# Substitutions in an antibody Fv against a Streptomyces DUF4232 domain-containing protein

The target, a DUF4232 domain-containing protein from Streptomyces: MRITAANAPRPINHLLLTATNTGAKTCALPPYPAARFGEAQSVPPVAESSKPQSLTTLAPGESGYAGVRLSSGDGSGENGYDAKTLTIPFEDGSIARVKLPSGGVYVDTALTVTYWQTSVSNALDY

The starting antibody Fv: VH: QVQLVQSGAEVKKPGASVKVSCKASGYTGTISQTNWVRQATGQGLEWMGWIMEYPGQIGYAQKFQGRVTMTRNTSISTAYMELSSLRSEDTAVYYCAREPDPSKPDEEDYWGQGTTVTVSS VL: QSVLTQPPSVSAAPGQKVTISCSGSSSNEDMFAPSWYQQLPGTAPKLLIYDNRHRPSGIPDRFSGSKSGTSATLGITGLQTGDEADYYCGTLGVDDIIEEVFGGGTKLTVL

Computed backbone of the complex, before any changes:
Amino acid sequence: MRITAANAPRPINHLLLTATNTGAKTCALPPYPAARFGEAQSVPPVAESSKPQSLTTLAPGESGYAGVRLSSGDGSGENGYDAKTLTIPFEDGSIARVKLPSGGVYVDTALTVTYWQTSVSNALDY
Amino acid sequence: QVQLVQSGAEVKKPGASVKVSCKASGYTGTISQTNWVRQATGQGLEWMGWIMEYPGQIGYAQKFQGRVTMTRNTSISTAYMELSSLRSEDTAVYYCAREPDPSKPDEEDYWGQGTTVTVSS
Amino acid sequence: QSVLTQPPSVSAAPGQKVTISCSGSSSNEDMFAPSWYQQLPGTAPKLLIYDNRHRPSGIPDRFSGSKSGTSATLGITGLQTGDEADYYCGTLGVDDIIEEVFGGGTKLTVL
Repeated sequence: MRITAANAPRPINHLLLTATNTGAKTCALPPYPAARFGEAQSVPPVAESSKPQSLTTLAPGESGYAGVRLSSGDGSGENGYDAKTLTIPFEDGSIARVKLPSGGVYVDTALTVTYWQTSVSNALDY
Repeated sequence: QVQLVQSGAEVKKPGASVKVSCKASGYTGTISQTNWVRQATGQGLEWMGWIMEYPGQIGYAQKFQGRVTMTRNTSISTAYMELSSLRSEDTAVYYCAREPDPSKPDEEDYWGQGTTVTVSS
Repeated sequence: QSVLTQPPSVSAAPGQKVTISCSGSSSNEDMFAPSWYQQLPGTAPKLLIYDNRHRPSGIPDRFSGSKSGTSATLGITGLQTGDEADYYCGTLGVDDIIEEVFGGGTKLTVL
């Protein structure tokens, strides 16, 4: 499983996470990414409005998507910091170390993730 | 009233570089993102990339990777786009556009007046 | 870079309705977060519709957006001579990076 992160030009202050099945067998993604930005002590909450009808499964070479709202965008968020690392654990005990764009992102208390899903539109429009 | 004022028209030779500025005035909120879009005569719009005011992250269109540099000077509310190794097909009007404050719903986008760049021998 | 296809021109009389289509060059890709821009002659573009169907402040409700699968549609009712312009659709293209992708534009003539 390979995970990439890219800044979305819109909505602003968002990342798109792309998980690609690089293996030979169909796999299931967890419901949502338990993403840890930098040395955060907890993972961000999930946007319940983004919940898909069924668990996302990926055939070999297929991709699933999750959106991340990084910050409030107006400075009103609290405890903001620059995160240079992103890690996402999986149920098998493996940890994906995801490269952040431009060497890092700014996050604050608005930090929120979506469920994993097959639609980029649903990952960025929640 | 918010205005984006761009630098004046430029004439360049192939192989040269051009740097276009885009100054915001009258804006009372935090400007989060500036996009750069160009339009060749009689052609459509072409997105070149964006830069965030804070922390200065950039995203370039793949077509321009390696030739474009976007920067900003937050103290004077100015964004810059520099395009190097110019070719005749880079002749276009270059626009900056800024995203509204995301905390203010349904605000307008703002566009600069455009900067004509002509590349000719 | 992906290409969005628009009809090169459309025309209608004042007071009529017109639609402008926008479809992706890749037939399997859903259109997401579609946007529409109006460019009056000699001016910079202006956002009409973002995020499929939302209108910024100051855009009248006779402009509407919708999408279905790989395509988006701009609807304009009650056409006025001042609506004569070029119209561009936009979406996000997802490849190695995420980019704004514009359509080729549609010239609207109000006869």

Residues are numbered sequentially along each chain rather than by an antibody scheme, and binder residues are marked VH or VL. Every structure and binding outcome here came from computation, not from experiment.

The site centered on a target loop running from A8 to N13, flanked by strand residues such as N7 and Y106 and by a helix bearing V120, S121 and L124. In the starting model, target P9 lay among VH W47, VH W50, VL L92 and VL I98, while VH Q33 hydrogen-bonded to its backbone. Target R10 formed a salt bridge with VL E100. On either side, CDR-H2 reached target G104 to Y106 and CDR-L1 met the helix.

## Design 1: VH D101R

The predicted effect of VH D101R was weaker binding than in the starting design. The original aspartate, in CDR-H3, lay close to target D74, so reversing its charge might have turned repulsion into attraction. However, the variant could not be placed reliably on the target, leaving no evidence of a salt bridge. The starting design remained the running best.

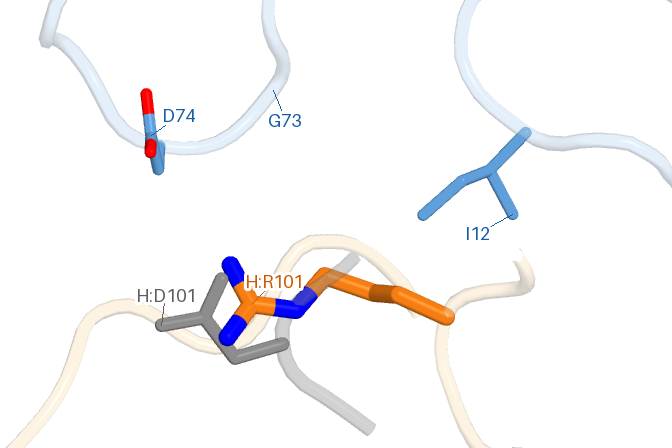
VH D101R near target I12, G73 and D74, with the old side chain in gray, the new one in orange and target residues in blue. Here and below, any dashes link polar atoms that lie close in one sampled model; some don't hold up in repeat predictions, and the text doesn't count them.

## Design 2: VL L92K

In the VL L92K variant, predicted recognition of the target was poorer than in the running best. This CDR-L3 leucine had rested against target P9 and R10. The lysine variant had no dependable binding geometry, but a positive charge would plausibly be ill suited to a place between a nonpolar proline ring and an arginine. Leucine was kept.

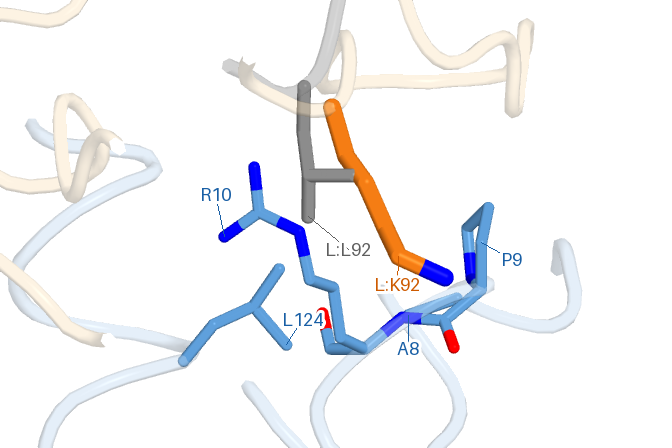
VL L92K beside target A8, P9, R10 and L124.

## Design 3: VH Q57I and VH P102T

Given VH Q57I and VH P102T, modelled binding dropped. The CDR-H2 glutamine had hydrogen-bonded to the backbone of target G104 and lain against target V105, whereas the CDR-H3 proline had only grazed target S72 and G73. The new contacts were uncertain, and this design alone could not separate the two substitutions. Neither was carried forward.

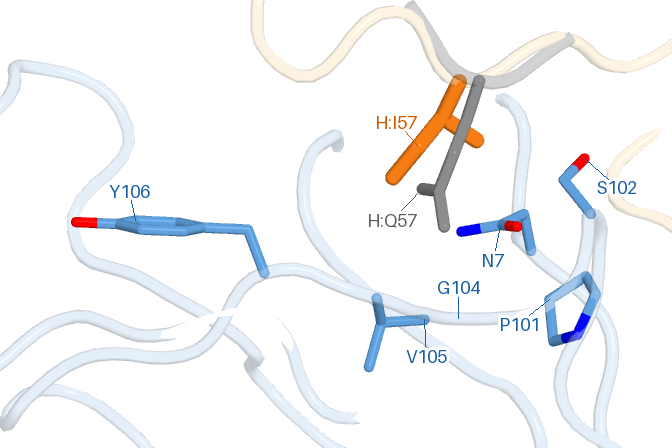
VH Q57I with target N7, S102, G104, V105 and Y106.

## Design 4: VH Q57I

The expected effect of VH Q57I alone was weaker binding, so it was unfavorable even without VH P102T. Again the complex was too uncertain to read. An isoleucine side chain cannot form hydrogen bonds, which suggested that losing the polar link to target G104 mattered. The running best was unchanged.

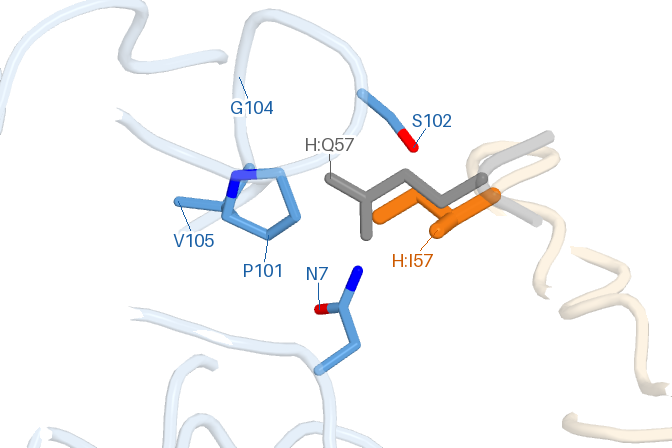
VH Q57I near target P101, S102, G104 and V105.

## Design 5: VH W50N and VL T91E

In the variant with VH W50N and VL T91E, computed recognition was poorer than in the running best. The CDR-H2 tryptophan had offered a broad surface to target N7 and P9, and the CDR-L3 threonine had made marginal contact with target R10. No trustworthy arrangement emerged for the variant. Removing the aromatic ring or adding a charge could have been responsible, and both substitutions were dropped.

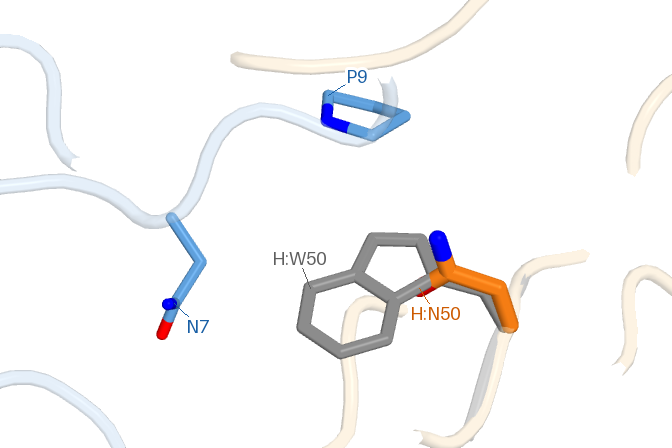
VH W50N beside target N7 and P9.

## Design 6: VL F32E

Given VL F32E, predicted binding rose. The CDR-L1 phenylalanine had leaned on V120 and S121 of the target helix. Glutamate preserved the contact with target V120 and added a hydrogen bond to its backbone, suggesting that this spot suited a hydrogen-bond acceptor better than an aromatic ring.

More distant changes may also have contributed. VH I31 met target Y106, VH Q33 bonded to the backbone of target A8, and VH Y54 bonded to target D82. Meanwhile, VH Q57 lost contact with target V105, as did VH E99 with target I12. This design became the running best.

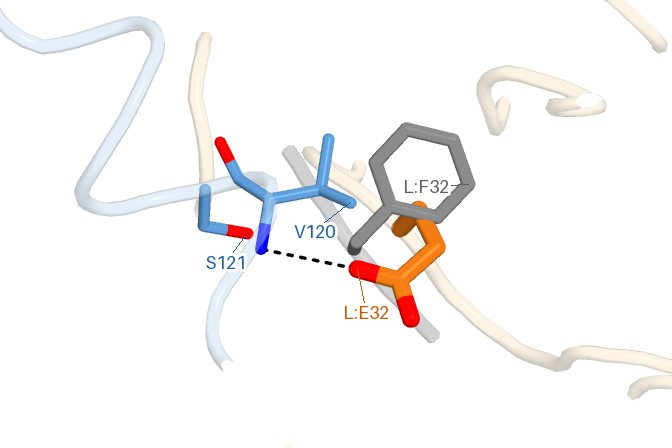
VL F32E beside target V120 and S121.

## Design 7: VL A33L

The predicted effect of adding VL A33L was stronger binding. This CDR-L1 alanine had used its backbone to hydrogen-bond with target R10 and S121. Leucine retained those bonds and laid its longer side chain against target S121, L124 and D125, probably filling space that a methyl group could not reach.

Nearby, VL E32 gained a hydrogen bond to target S121. VL D51 formed a salt bridge with target R10, giving up both a bond to the backbone of target D125 and an unfavorable approach to that residue's negative charge. The bond from VH Q33 to target A8 also disappeared. The running best now carried VL F32E and VL A33L.

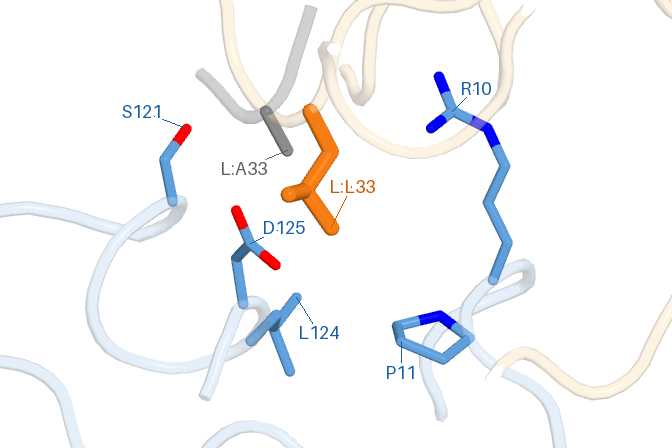
VL A33L among target R10, P11, S121, L124 and D125.

## Design 8: VH Q33I and VH S103Y

In the variant with VH Q33I and VH S103Y, predicted recognition was far poorer than in the running best. In CDR-H1, isoleucine kept the glutamine's contact with target I12 but lost its hydrogen bond to the backbone of target P9. In CDR-H3, the serine had by this stage been hydrogen-bonded to target R69, whereas tyrosine merely lay against it.

Contacts from VH I31, VH Y54 and VH E99 to target Y106, D82 and R10, respectively, were also lost. Exchanging hydrogen bonds for bulk appeared costly, although each substitution's share was unknown. Neither was retained.

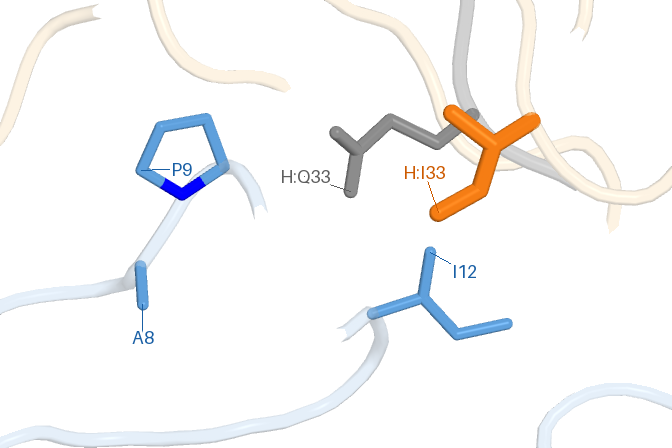
VH Q33I near target A8, P9 and I12.

## Design 9: VH S103W and VL L92W

Given VH S103W and VL L92W, modelled binding dropped sharply. Tryptophans replaced the serine that had bonded to target R69 and the leucine that had fitted against target P9 and R10. Either large ring might have crowded the interface, but the model was too uncertain to show this. The pair was discarded.

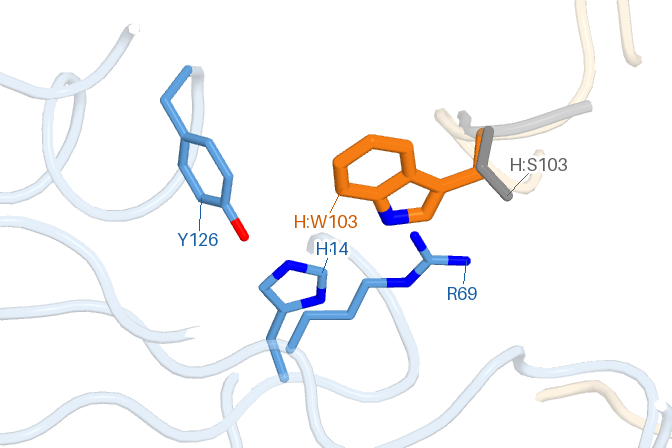
VH S103W with target H14, R69 and Y126.

## Design 10: VL P34W

The expected effect of VL P34W was much weaker binding. The CDR-L1 proline had only brushed target R10. Tryptophan made no persistent contact with the target, and the Fv sat in a different orientation. Because proline restricts the backbone, it may have helped to position its neighbors VL E32 and VL L33, or tryptophan may simply have been too large. Proline stayed.

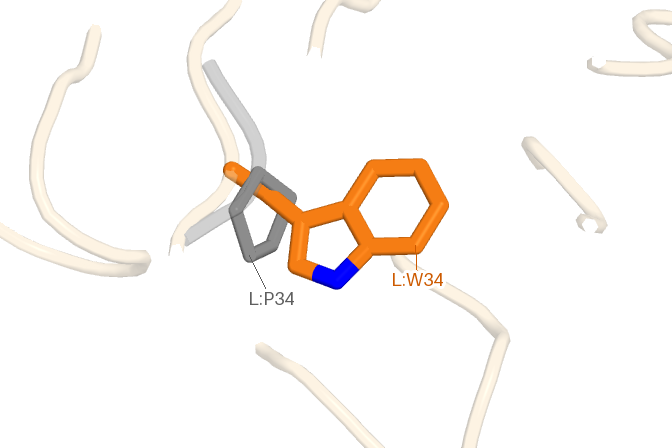
The old and new side chains of VL P34W.

## Design 11: VL L33Q

In the VL L33Q variant, computed recognition was far poorer than in the running best. Leucine had combined backbone bonds to target R10 and S121 with side-chain contact along target S121, L124 and D125. The glutamine variant could not be positioned with confidence. Since glutamine is of broadly similar size but polar, the result suggested that nonpolar character mattered here as well as reach. Leucine was retained.

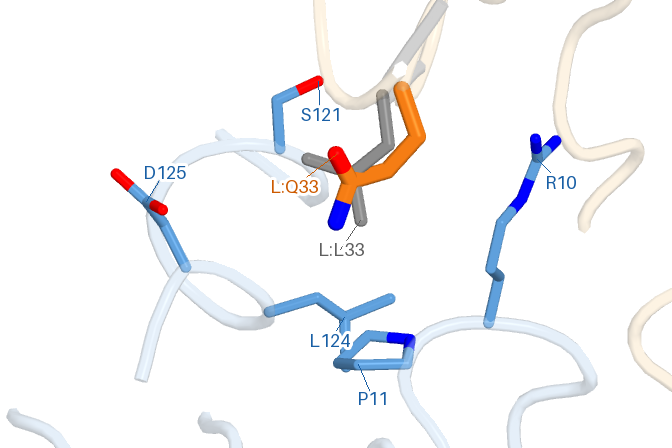
VL L33Q among target R10, P11, S121, L124 and D125.

## Design 12: VH Q33W and VL V94M

Given VH Q33W and VL V94M, predicted binding fell steeply. The glutamine had engaged the backbone of target P9 and touched target I12, while the CDR-L3 valine had met target V120. Both replacements were larger, but without a reliable complex neither could be singled out. The running best stood.

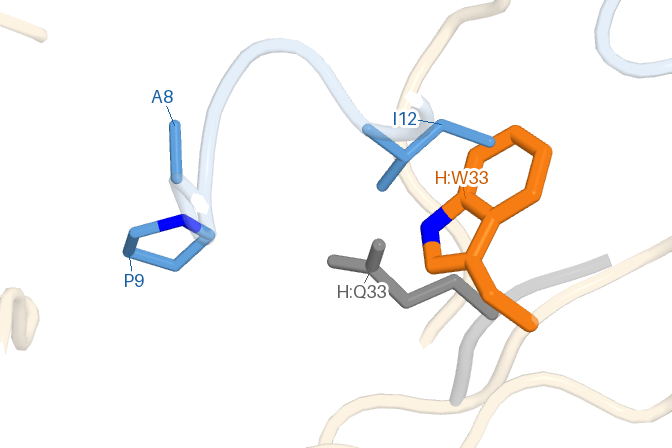
VH Q33W near target A8, P9 and I12.

## Design 13: VH Q33L

The predicted effect of VH Q33L was much weaker binding. Leucine's contacts could not be established, but its side chain could not have supplied the hydrogen bond to target P9. This single substitution supported the inference that the position needed glutamine's amide, in keeping with the paired designs containing isoleucine or tryptophan there. Glutamine was kept.

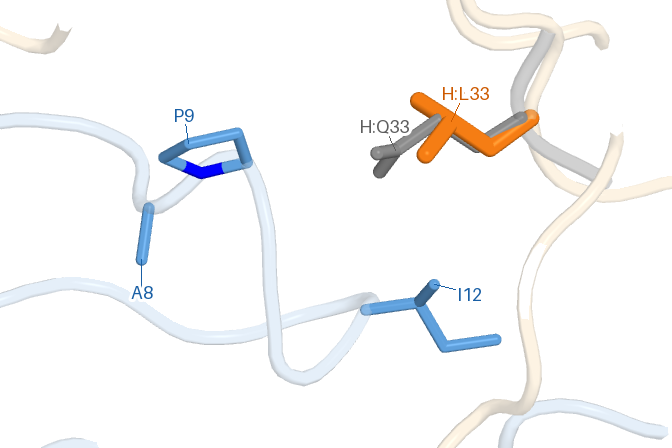
VH Q33L beside target A8, P9 and I12.

## Design 14: VH Y54H and VH Q57K

In the variant with VH Y54H and VH Q57K, predicted recognition was improved over the running best. The CDR-H2 tyrosine had bonded to target D82 and rested on target Y106, whereas histidine only skimmed the latter. Lysine lost a hydrogen bond that glutamine had by then formed with target S102, but preserved the one to the backbone of target G104. Unlike isoleucine, it could still act as a donor.

VH I31, VH E99 and VH S103 also lost their respective contacts with target Y106, R10 and R69. The contacts therefore did not explain the gain, and neither substitution could be credited alone. Both entered the running best.

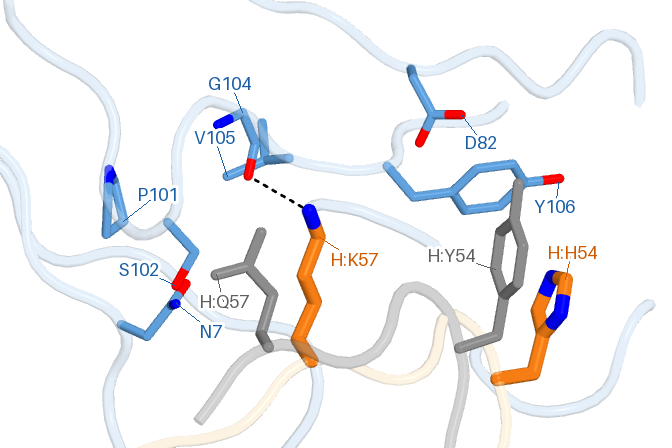
VH Y54H and VH Q57K with target D82, S102, G104 and Y106.

## Design 15: VH D101R

Given VH D101R in this new background, modelled binding stayed about level. Aspartate now made only slight contact with target S72, and arginine only glanced off target I12 and D74 without forming a salt bridge. VH T30 gained a contact with target D74. Charge reversal had thus helped in neither background, and it was not adopted.

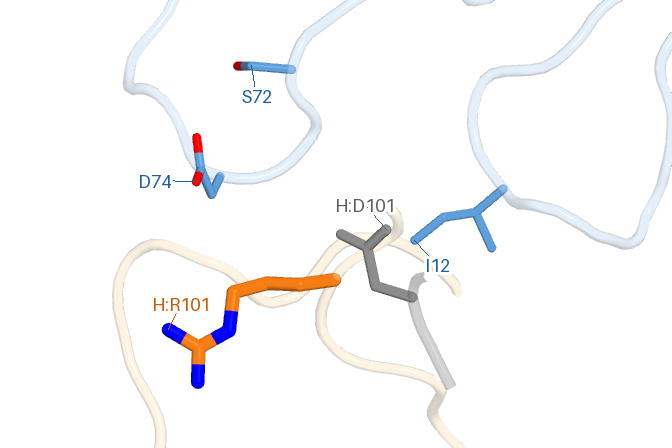
VH D101R near target I12, S72 and D74.

## Design 16: VL I98M and VL E99V

The expected effect of VL I98M with VL E99V was much weaker binding. The CDR-L3 isoleucine had nestled among target A6, A8, P9 and L16, while the glutamate had scarcely reached target P9. Neither replacement held a lasting contact. VL S35 lost a hydrogen bond to target R10 and VL V94 left target V120, although VH E99 regained contact with target R10. Vacating the nonpolar patch was a plausible cause, but the substitutions were not tested separately. Both were rejected.

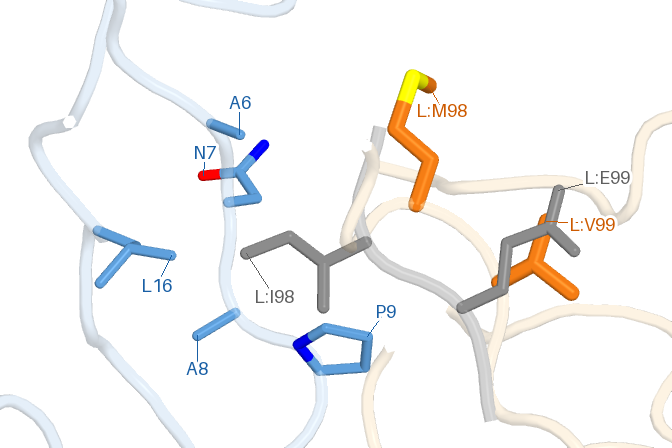
VL I98M and VL E99V with target A6, N7, A8, P9 and L16.

## The final design: VH Y54H, VH Q57K, VL F32E and VL A33L

Design 14 was the best overall: VH: QVQLVQSGAEVKKPGASVKVSCKASGYTGTISQTNWVRQATGQGLEWMGWIMEHPGKIGYAQKFQGRVTMTRNTSISTAYMELSSLRSEDTAVYYCAREPDPSKPDEEDYWGQGTTVTVSS VL: QSVLTQPPSVSAAPGQKVTISCSGSSSNEDMELPSWYQQLPGTAPKLLIYDNRHRPSGIPDRFSGSKSGTSATLGITGLQTGDEADYYCGTLGVDDIIEEVFGGGTKLTVL

It was predicted to bind far better than the starting Fv, with moderate confidence in the modelled interface.

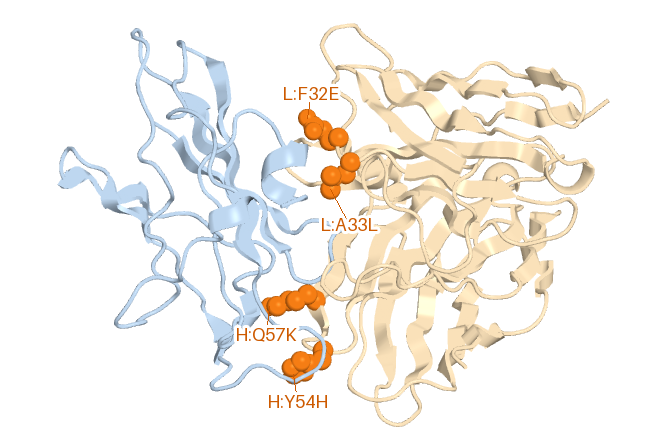
The whole final complex, with the target in pale blue, the binder in pale orange and the side chains that differ from the start as orange spheres.

## What this target wanted from a binder

The predictions favored a nonpolar enclosure for target P9, built from VH W47, VH W50, VL L92 and VL I98, with glutamine at VH 33 to bond to the target backbone. Target R10 was met by polar partners: the acids VL D51 and VL E100, together with VL S35 and the backbone of VL L33.

At the target helix, the predictions favored glutamate at VL 32 beside a nonpolar leucine at VL 33, with VL V94 and VL K67 engaging target V120 and S121. Near target G104, they favored a hydrogen-bond donor at VH 57, best seen as lysine paired with histidine at VH 54.

They disfavored hydrophobic replacements at VH 33 and VH 57, glutamine at VL 33, lysine at VL 92 and tryptophan at VL 34, and arginine at VH 101 brought no benefit. Paired substitutions also argued, less directly, against replacing VH W50 or VL I98 and against large aromatic side chains at VH 103.